A heavy-chain paratope on an acidic loop and its neighbouring helices

Asp65 is the residue to notice first on this target, a tail assembly chaperone from Curtobacterium (the sequence may be one domain of it). It sits in a loop where small and acidic residues alternate: Ser62, Glu63, Ser64, Asp65, Ser66, Asp67. Beside this negatively charged stretch, helices offer a different surface, with Leu58, Leu76, Met99 and Ile100 supplying nonpolar side chains and Gln72 and Asn96 polar ones. A binder here must satisfy both. All the structures and binding outcomes below are computed, not measured.

The target sequence is: MTSQGEKNRRTSYTLAQARKKVEDSVGGDRIEIFVEEGGEPFYIPHPYFYDKATKDALQALSESDSDDEDAQTRLLLGDEQYGRFVEAGGTTEQFNFVMIAVGQDLKKSQGN

The binder is an antibody Fv, a heavy-chain and a light-chain variable domain, with residues numbered sequentially along each chain. The starting design is: VH: QVQLVQSGAEVKKPGASVKVSCKASGYTFYFRKHNWVRQAPGQGLEWMGLITPFALSTNYAQKLQGRVTMTTDTSTSTAYMELRSLRSDDTAVYYCARIGRGGTFNYWGQGTLVTVSS VL: DIQMTQSPSSLSASVGDRVTITCKASQNIDNYLGWYQQKPGKAPKRLIYSASSLASGVPSRFSGSGSGTEFTLTISNLQPEDFATYYCQQSYSSPTTFGQGTKLEIK

Folding the sequences together gives this model.
């Protein structure tokens, strides 16, 4: 807590406080995915919490000439989870519906 | 196999709006960036803006700011460009295009002629 | 905004010729330059990305060179299908901008 009682009041955060506030607003820093109800969970980072390496890789894939449709799925899950995801019957098409739903949820929270 | 198919030609009066669609196939729409570029008759190419679905962002040419809206419907793999308050100098062929290597556009729609006349 | 200036605005050439089109940027754009071919009534087709890299399916008689502020598209052994309008594009900074075009006509 800083700046209480000064003539000019302003919003202030530590970096940790700001991160925590954003994390709480979206229910955590990860998204939980199930291929089927009752199965094992899979985790991807929430878009607000993509690290620089993930952002750079998504950007590179979005500007590639390649049409490898599984590349983003493997990137966000990581190789270990991706292998288990496929073995459980997960597909990139199904994964893409998760990303659509996440995008719709973020649109509502931004443009309400 | 990659295709971008645009809606048909339109004739509009000054002050009206137009919404052009661009349906994509052959790739994962959500993870790609989509641009709109227009070309007035006998003129060169003018970039209008870009929409990035996975980043929840749009970026418009400053000259069009306030008059243009770019949206997507990911469930139908379709991008939209709406231009409002049309003027006669908005008469052009409107293209959608997908970004590829080096920020260049590797796939283009067939174009949509929009004619604005009084 | 970065301005892209092409020269010449038009040129006439014969089948078999070697032609050169120049594109100048108003500031340094490294190698973030593309070249496009456009025929009447058609969408542009990408020829070159990253200044000198040939796009898939483009004949090797097309080549690009340059970096920084000056760039060149060269068409060797000109073919009948090469008569078109050519555009350069910078992708270094937003907004991406195009040259005004170079019309290549049959002599």
């Amino acid at each position: 807590m800083t700046s209480q009682g000064e003539k000019n009041r302003r919003t202030s955060y530590t970096l940790a406080q700001a991160r925590k506030k954003v994390e709480d607003s979206v229910g955590g820093d990860r998204i939980e995915i199930f291929v089927e109800e009752g199965g094992e969970p899979f985790y991807i980072p929430h878009p607000y919490f993509y690290d620089k390496a993930t952002k750079d890789a998504l950007q590179a894939l979005s500007e590639s000439d390649s049409d490898d449709e599984d590349a983003q799925t493997r990137l966000l899950l990581g190789d270990e989870q991706y292998g288990r995801f496929v073995e459980a019957g997960g597909t990139t098409e199904q994964f893409n519906f998760v990303m659509i739903a996440v995008g719709q949820d973020l649109k509502k929270s931004q443009g309400n | 196999q990659v295709q971008l198919v645009q809606s048909g030609a339109e004739v509009k009066k000054p002050g009206a709006s137009v919404k052009v669609s661009c349906k994509a196939s052959g790739y994962t729409f959500y993870f790609r960036k989509h641009n709109w570029v227009r070309q007035a008759p006998g003129q060169g190419l003018e970039w209008m803006g870009l929409i990035t679905p996975f980043a929840l962002s749009t970026n418009y040419a400053q000259k069009l700011q306030g008059r243009v809206t770019m949206t997507t419907d990911t469930s139908t793999s379709t991008a939209y460009m709406e231009l409002r308050s049309l003027r006669s100098d908005d008469t052009a062929v409107y293209y959608c295009a997908r970004i590829g290597r080096g920020g260049t556009f590797n796939y283009w729609g067939q174009g949509t002629l929009v004619t604005v006349s009084s | 905004d970065i301005q892209m200036t092409q020269s010449p605005s038009s040129l006439s050439a014969s089948v078999g010729d070697r032609v050169t089109i120049t594109c100048k940027a108003s500031q340094n754009i490294d190698n973030y330059l593309g070249w496009y071919q456009q025929k009447p009534g058609k969408a542009p087709k990408r020829l070159i990305y990253s200044a000198s890299s040939l796009a898939s399916g483009v004949p090797s008689r097309f080549s690009g060179s340059g970096s920084g502020t000056e760039f060149t598209l060269t068409i060797s052994n000109l073919q009948p299908e090469d008569f078109a309008t050519y555009y350069c594009q910078q992708s270094y900074s937003s907004p991406t901008t195009f040259g005004q075009g170079t019309k290549l006509e049959i002599k």

In the starting model the heavy chain does most of the work. Its CDR-H1 spans the helices and the start of the acidic loop, CDR-H2 lies over Leu58, Ser62 and Leu106, and CDR-H3 runs along Glu63 to Asp65. From the light chain, Arg46 forms a salt bridge with target Asp65. This design is the first reference, and each variant is compared with the reference of its moment.

The first variant carries G100V in heavy-chain CDR-H3. Gly100 lies near target Glu63, Ser64 and Asp65 without firm contact. The predicted effect of the swap is a looser hold on the target, so the reference stands. Val100 does rest against Asp65, but its neighbours suffer: heavy-chain Arg101 loses its contact with Ser64 and its backbone hydrogen bond to Asp65, and Asn106 loses its hydrogen bond to Asp65. Probably the added bulk disturbs a closely fitted loop.

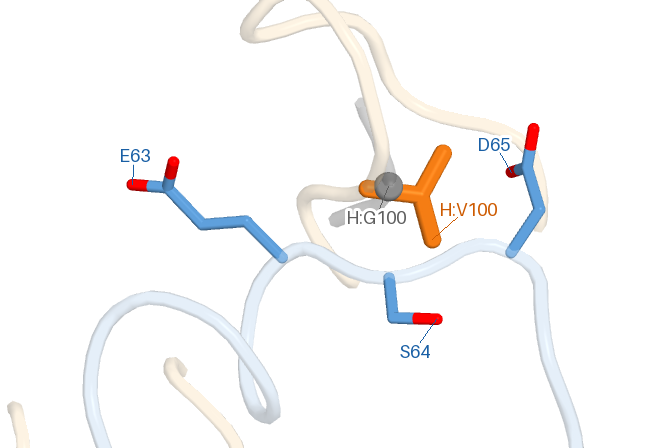
Heavy-chain G100V beside target Glu63, Ser64 and Asp65, with the old side chain in gray, the new one in orange and the target's residues in blue. In every panel, a dashed line is a polar contact in that particular model; some don't hold up in repeat predictions, and the text doesn't count them.

The next variant is R32L, in heavy-chain CDR-H1. Arg32 touches target Ser62, and its side chain hydrogen-bonds to the backbone of Ser64 and Ser66. By prediction, R32L seems to hurt binding, and the reference is kept. The model does not place Leu32 reliably, so its contacts cannot be read. A likely reason is that a nonpolar side chain suits this polar, acidic stretch poorly.

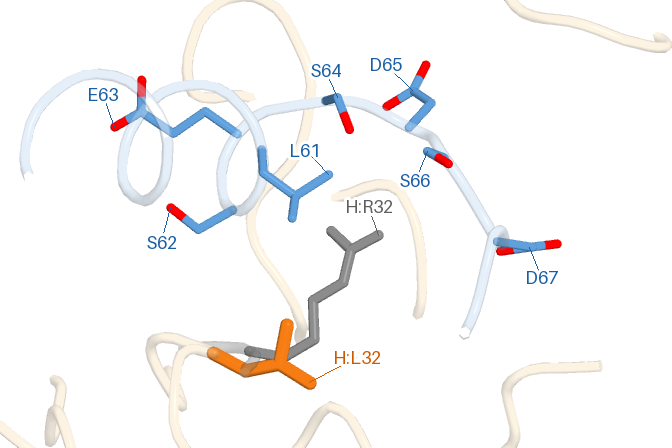
Heavy-chain R32L near the target's acidic loop, from Leu61 to Asp67.

A triple variant combines Y30L, R32I and R98E, all in the heavy chain. Tyr30 lies against target Met99, Arg32 makes the contacts just described, and Arg98 in CDR-H3 sits near Ser64 without firm contact. Together the swaps are predicted to destabilize the complex with the target, and none is carried forward. None of the three new side chains is placed with confidence. R98E does bring negative charge towards an acidic loop, a plausible handicap, but the loss cannot be divided among the three.

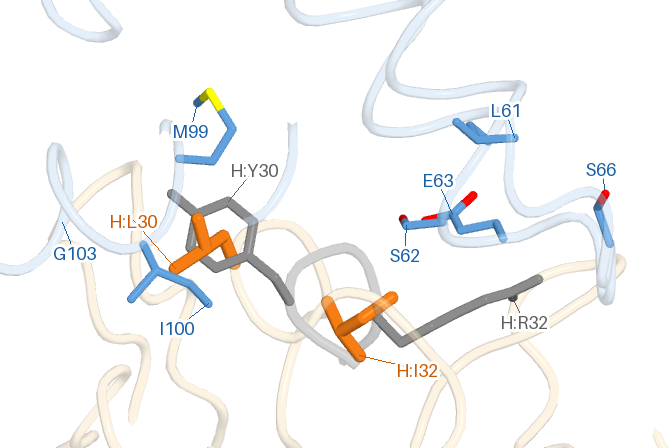
Heavy-chain R32I and Y30L, with target Leu61, Ser62, Glu63, Ser66, Met99, Ile100 and Gly103.

I99F changes heavy-chain CDR-H3, where Ile99 rests against target Glu63. The prediction points to no real difference in affinity, and the reference stays. Phe99 keeps the contact with Glu63, while heavy-chain Thr28 gains a hydrogen bond to Gln72. One nonpolar side chain has replaced another in the same place, which probably explains the small effect.

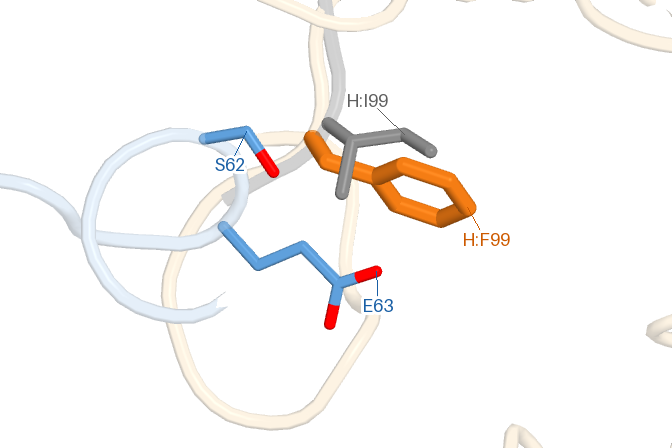
Heavy-chain I99F beside target Ser62 and Glu63.

T28F lies in heavy-chain CDR-H1, where Thr28 touches target Asn96. The interaction between the target and this variant is predicted to benefit, and T28F enters the reference. Phe28 reaches Gln72, Asn96, Met99 and Ile100, although heavy-chain Phe54 gives up its contact with Leu58. The larger side chain probably covers more of the helical surface than threonine could.

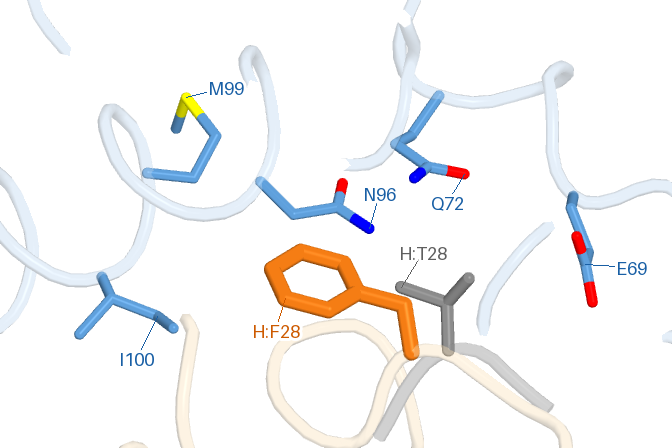
Heavy-chain T28F over target Glu69, Gln72, Asn96, Met99 and Ile100.

F31V follows in the same loop. Phe31 lies among target Leu58, Gln72, Leu76 and Met99. With this swap, predicted binding goes down by a large margin, so the reference keeps its phenylalanine. Val31 touches only Leu61. Phe54 regains Leu58, but Phe28 loses Met99. Valine is probably too small to fill the space the aromatic ring occupied.

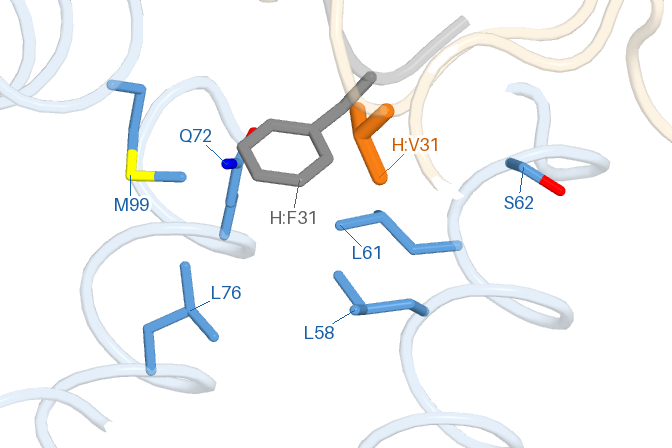
Heavy-chain F31V with target Leu58, Leu61, Ser62, Gln72, Leu76 and Met99.

L56F is a swap in heavy-chain CDR-H2, where Leu56 lies against target Leu106. The variant is predicted to hold the target neither tighter nor looser, and it is not adopted. Phe56 still meets Leu106. Both side chains are nonpolar, and the extra size appears to bring nothing more here.

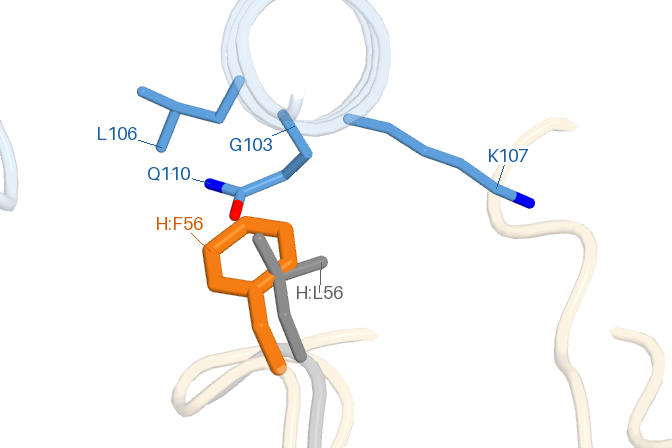
Heavy-chain L56F near target Gly103, Leu106, Lys107 and Gln110.

A double variant pairs I99L with G103L in heavy-chain CDR-H3. Ile99 rests on target Glu63, while Gly103 has no lasting contact with the target. In the prediction the pair seems to help binding, and both swaps join the reference. Leu103 now lies against Glu63, Leu99 hovers near Ser62, Glu63 and Ser64 without firm contact, and heavy-chain Asn106 touches Asp65. Leu103 may take over the role of Ile99, but the variant does not show which swap matters.

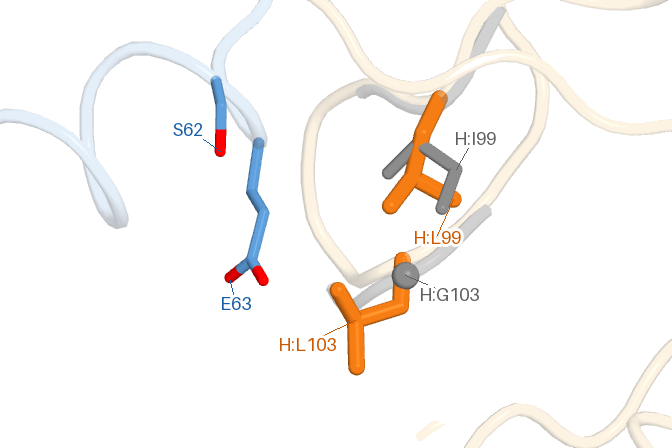
Heavy-chain I99L and G103L beside target Ser62 and Glu63.

F28R returns to CDR-H1, replacing the Phe28 that touches target Gln72, Asn96, Met99 and Ile100. The swap is predicted to stabilize the complex with the target, and Arg28 becomes part of the reference. Its side chain hydrogen-bonds to the backbone of Glu69 and Thr92 and to the side chains of Thr73, Thr92 and Asn96. Nearby, heavy-chain Tyr30 gains a hydrogen bond to target Tyr50. Arginine gives up the contacts with Met99 and Ile100, but its charge and polarity probably suit Glu69 and the polar groups around it.

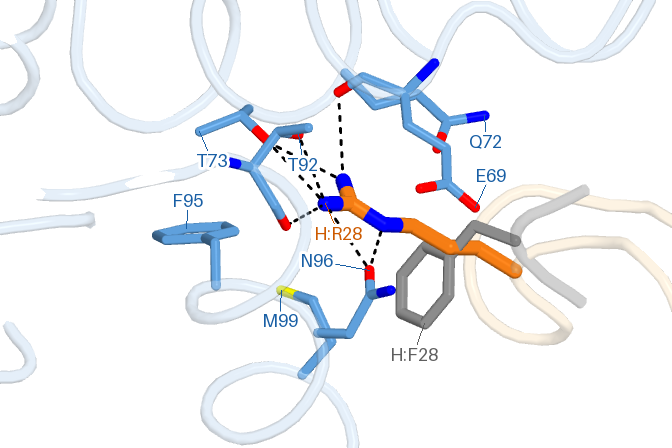
Heavy-chain F28R among target Glu69, Gln72, Thr73, Thr92, Phe95, Asn96 and Met99.

R101A trims a CDR-H3 side chain. Heavy-chain Arg101 touches target Ser64 and Asp65 and makes backbone hydrogen bonds with Glu63 and Asp65. The modelled outcome is probably no real difference in affinity, and the reference keeps arginine. Ala101 retains only the backbone hydrogen bond to Asp65, and heavy-chain Arg98 loses its own bond to the backbone of Asp65. The long, charged side chain at 101 therefore appears dispensable.

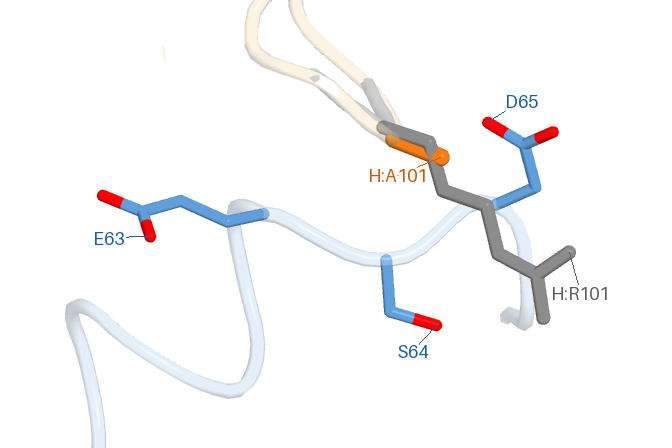
Heavy-chain R101A beside target Glu63, Ser64 and Asp65.

Another triple variant brings together R28F, F29I and A55L, all in the heavy chain. Arg28 holds the polar network around target Glu69 and Thr92, while Phe29 and Ala55 have no lasting target contact. The interaction with the target is predicted to benefit, and all three swaps are carried forward. Phe28 again lies against Asn96, Met99 and Ile100, now with a backbone hydrogen bond to Glu69. Leu55 rests on target Lys55, and Ile29 still touches nothing on the target. Heavy-chain Lys33 also forms a salt bridge with Glu63. The added nonpolar contact may contribute, but the gain belongs to the set.

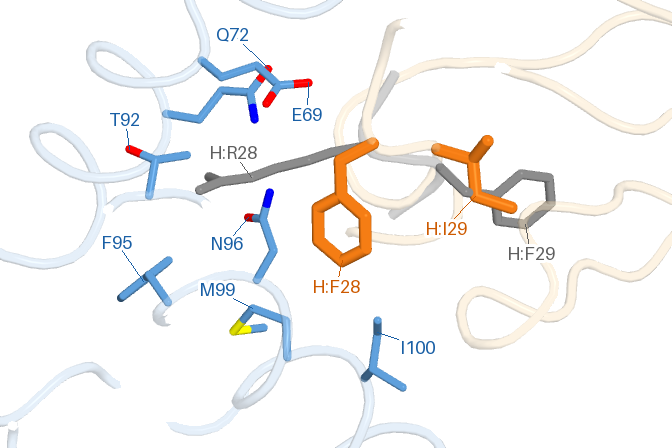
Heavy-chain R28F and F29I, with target Glu69, Gln72, Thr92, Phe95, Asn96, Met99 and Ile100.

F28Q and F54L are made together. Phe28 has the contacts just described, and heavy-chain Phe54 lies against target Leu58, Gln59 and Ser62. With both swaps in place, predicted binding to the target goes down steeply, and the reference is unchanged. Gln28 touches only Asn96 and Leu54 only Leu58, while heavy-chain Arg32 loses its salt bridge with Asp67. Two aromatic side chains have gone at once, probably leaving nonpolar surface poorly covered, though their shares of the loss are unknown.

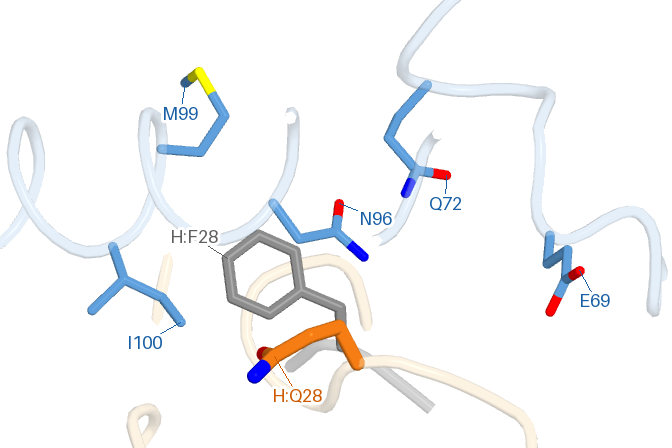
Heavy-chain F28Q with target Glu69, Gln72, Asn96, Met99 and Ile100.

R101K revisits heavy-chain Arg101 and its contacts with target Glu63, Ser64 and Asp65. The predicted hold is neither tighter nor looser, and arginine remains. Lys101 reproduces every one of those contacts, as might be expected when one long, positively charged side chain replaces another.

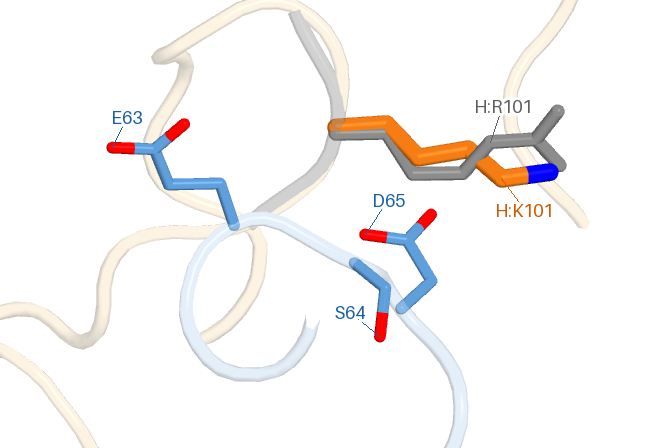
Heavy-chain R101K beside target Glu63, Ser64 and Asp65.

K33I removes a charge from CDR-H1. Heavy-chain Lys33 hydrogen-bonds to target Gln59, touches Ser62 and forms a salt bridge with Glu63. Even so, the swap seems not to matter for predicted binding, and it is not adopted. Ile33 keeps only the contact with Ser62. The contacts alone do not explain why losing the salt bridge costs so little.

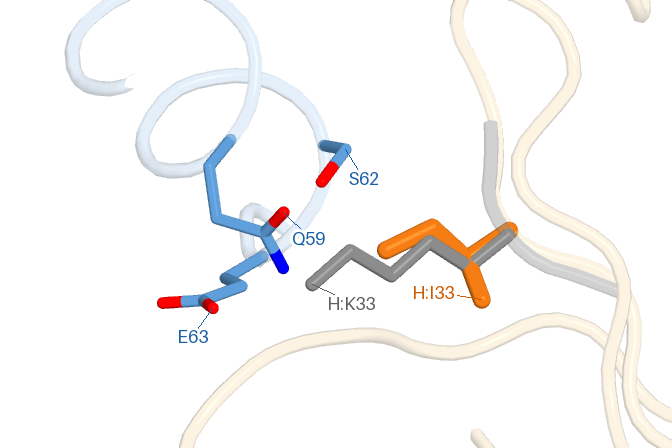
Heavy-chain K33I with target Gln59, Ser62 and Glu63.

Y27G affects the edge of CDR-H1, where heavy-chain Tyr27 sits close to target Asp67 and Glu69 without firm contact. The swap is predicted to destabilize the complex, and the reference keeps its tyrosine. Gly27 has no lasting contact with the target. Heavy-chain Arg32 loses its bonds to Ser62 and Asp67, and Lys33 its contact with Ser62. Removing a large side chain probably leaves neighbouring residues less well supported.

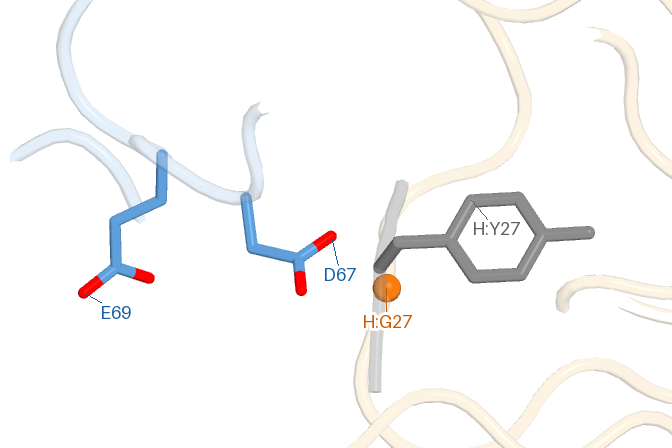
Heavy-chain Y27G near target Asp67 and Glu69.

R32K tests heavy-chain Arg32, whose side chain now hydrogen-bonds to the backbone of target Ser62, Ser64 and Ser66 and forms a salt bridge with Asp67. The expected result is probably no real difference in affinity, so arginine stays. Lys32 keeps the bonds to Ser64 and Ser66 but loses those to Ser62 and Asp67. Its retained positive charge probably still suits the acidic loop.

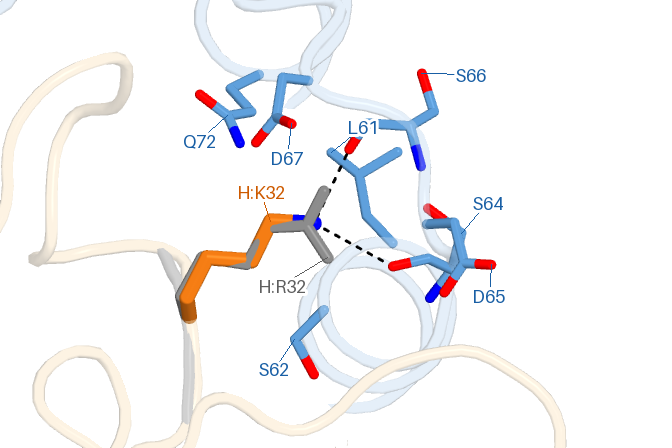
Heavy-chain R32K along the target's acidic loop, with Leu61, Ser62, Ser64, Asp65, Ser66, Asp67 and Gln72.

L103D places an acid in CDR-H3 where heavy-chain Leu103 rests on target Glu63. The interaction is predicted to be unaffected, and leucine is kept. Asp103 puts like charge close to Glu63, which would ordinarily be unfavourable. Heavy-chain Leu55 gains a contact with Gln59 while Lys33 loses Ser62, but these changes do not clearly account for the result.

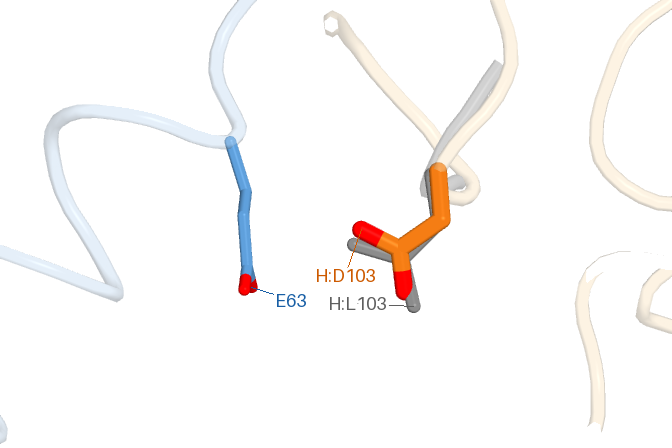
Heavy-chain L103D beside target Glu63.

R32E reverses the charge at heavy-chain Arg32, with its bonds to the backbone of target Ser62, Ser64 and Ser66 and its salt bridge with Asp67. Predicted binding stays put, and the reference is unchanged. Glu32 only comes near Ser62 and Gln72, and heavy-chain Arg98 loses a salt bridge with Asp67. The contacts would suggest a loss, and they do not explain its absence.

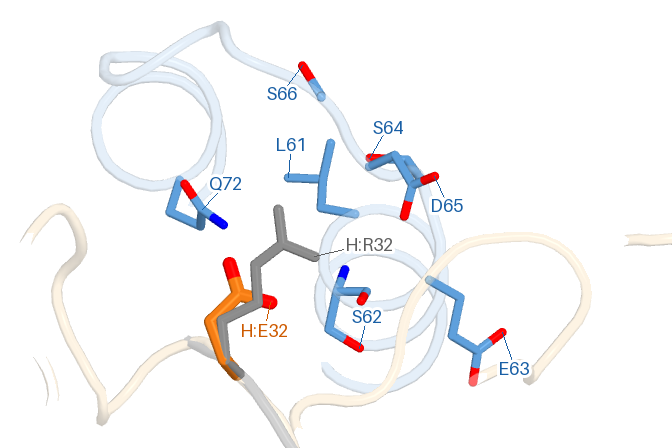
Heavy-chain R32E with target Leu61, Ser62, Glu63, Ser64, Asp65, Ser66 and Gln72.

The best design overall is thus the reference set by R28F, F29I and A55L. Relative to the start, its heavy chain carries T28F, F29I, A55L, I99L and G103L, and its predicted binding is far better. Its sequence is: VH: QVQLVQSGAEVKKPGASVKVSCKASGYFIYFRKHNWVRQAPGQGLEWMGLITPFLLSTNYAQKLQGRVTMTTDTSTSTAYMELRSLRSDDTAVYYCARLGRGLTFNYWGQGTLVTVSS VL: DIQMTQSPSSLSASVGDRVTITCKASQNIDNYLGWYQQKPGKAPKRLIYSASSLASGVPSRFSGSGSGTEFTLTISNLQPEDFATYYCQQSYSSPTTFGQGTKLEIK

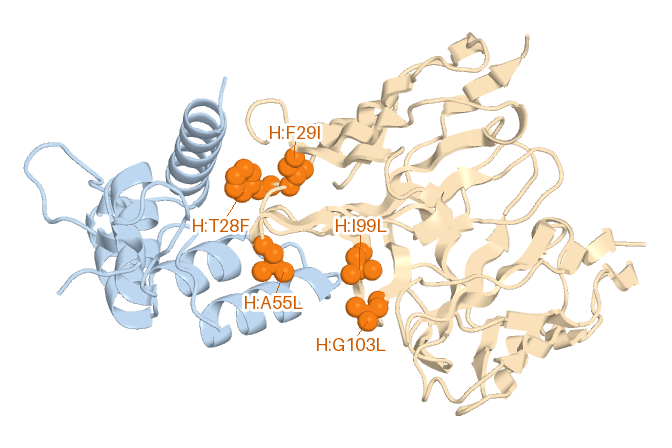
The whole final complex, with the target in pale blue, the binder in pale orange and the side chains that differ from the start as orange spheres.

What this target wants, as far as the predictions show, is an aromatic core in the heavy chain with a polar rim. Position 31 gives the clearest lesson: they favor phenylalanine among Leu58, Gln72 and Leu76, and valine is far too small. Position 28 favors a large side chain. Phenylalanine and arginine each improve on what came before, one through nonpolar contact and the other through hydrogen bonds, although the second phenylalanine arrived with other swaps. Phe54 is worth keeping too, but its loss was tested only alongside that of Phe28. Tyrosine at 27 is favored over glycine, even without firm contact of its own.

Along the acidic loop, the predictions advise against a nonpolar side chain at position 32. Lysine and even glutamate are tolerated there, though in a later reference than the one in which leucine failed. Arg101 and Lys33 look replaceable despite their many contacts, a reminder that a drawn salt bridge is not proof of a large contribution. Gly100 is best left small. Leucine serves at 103, but aspartate does as well in the final background, and the benefits of Leu55, Ile29 and Leu99 remain tied to the swaps made with them. Light-chain Arg46, paired with Asp65, was never varied, so its importance is open.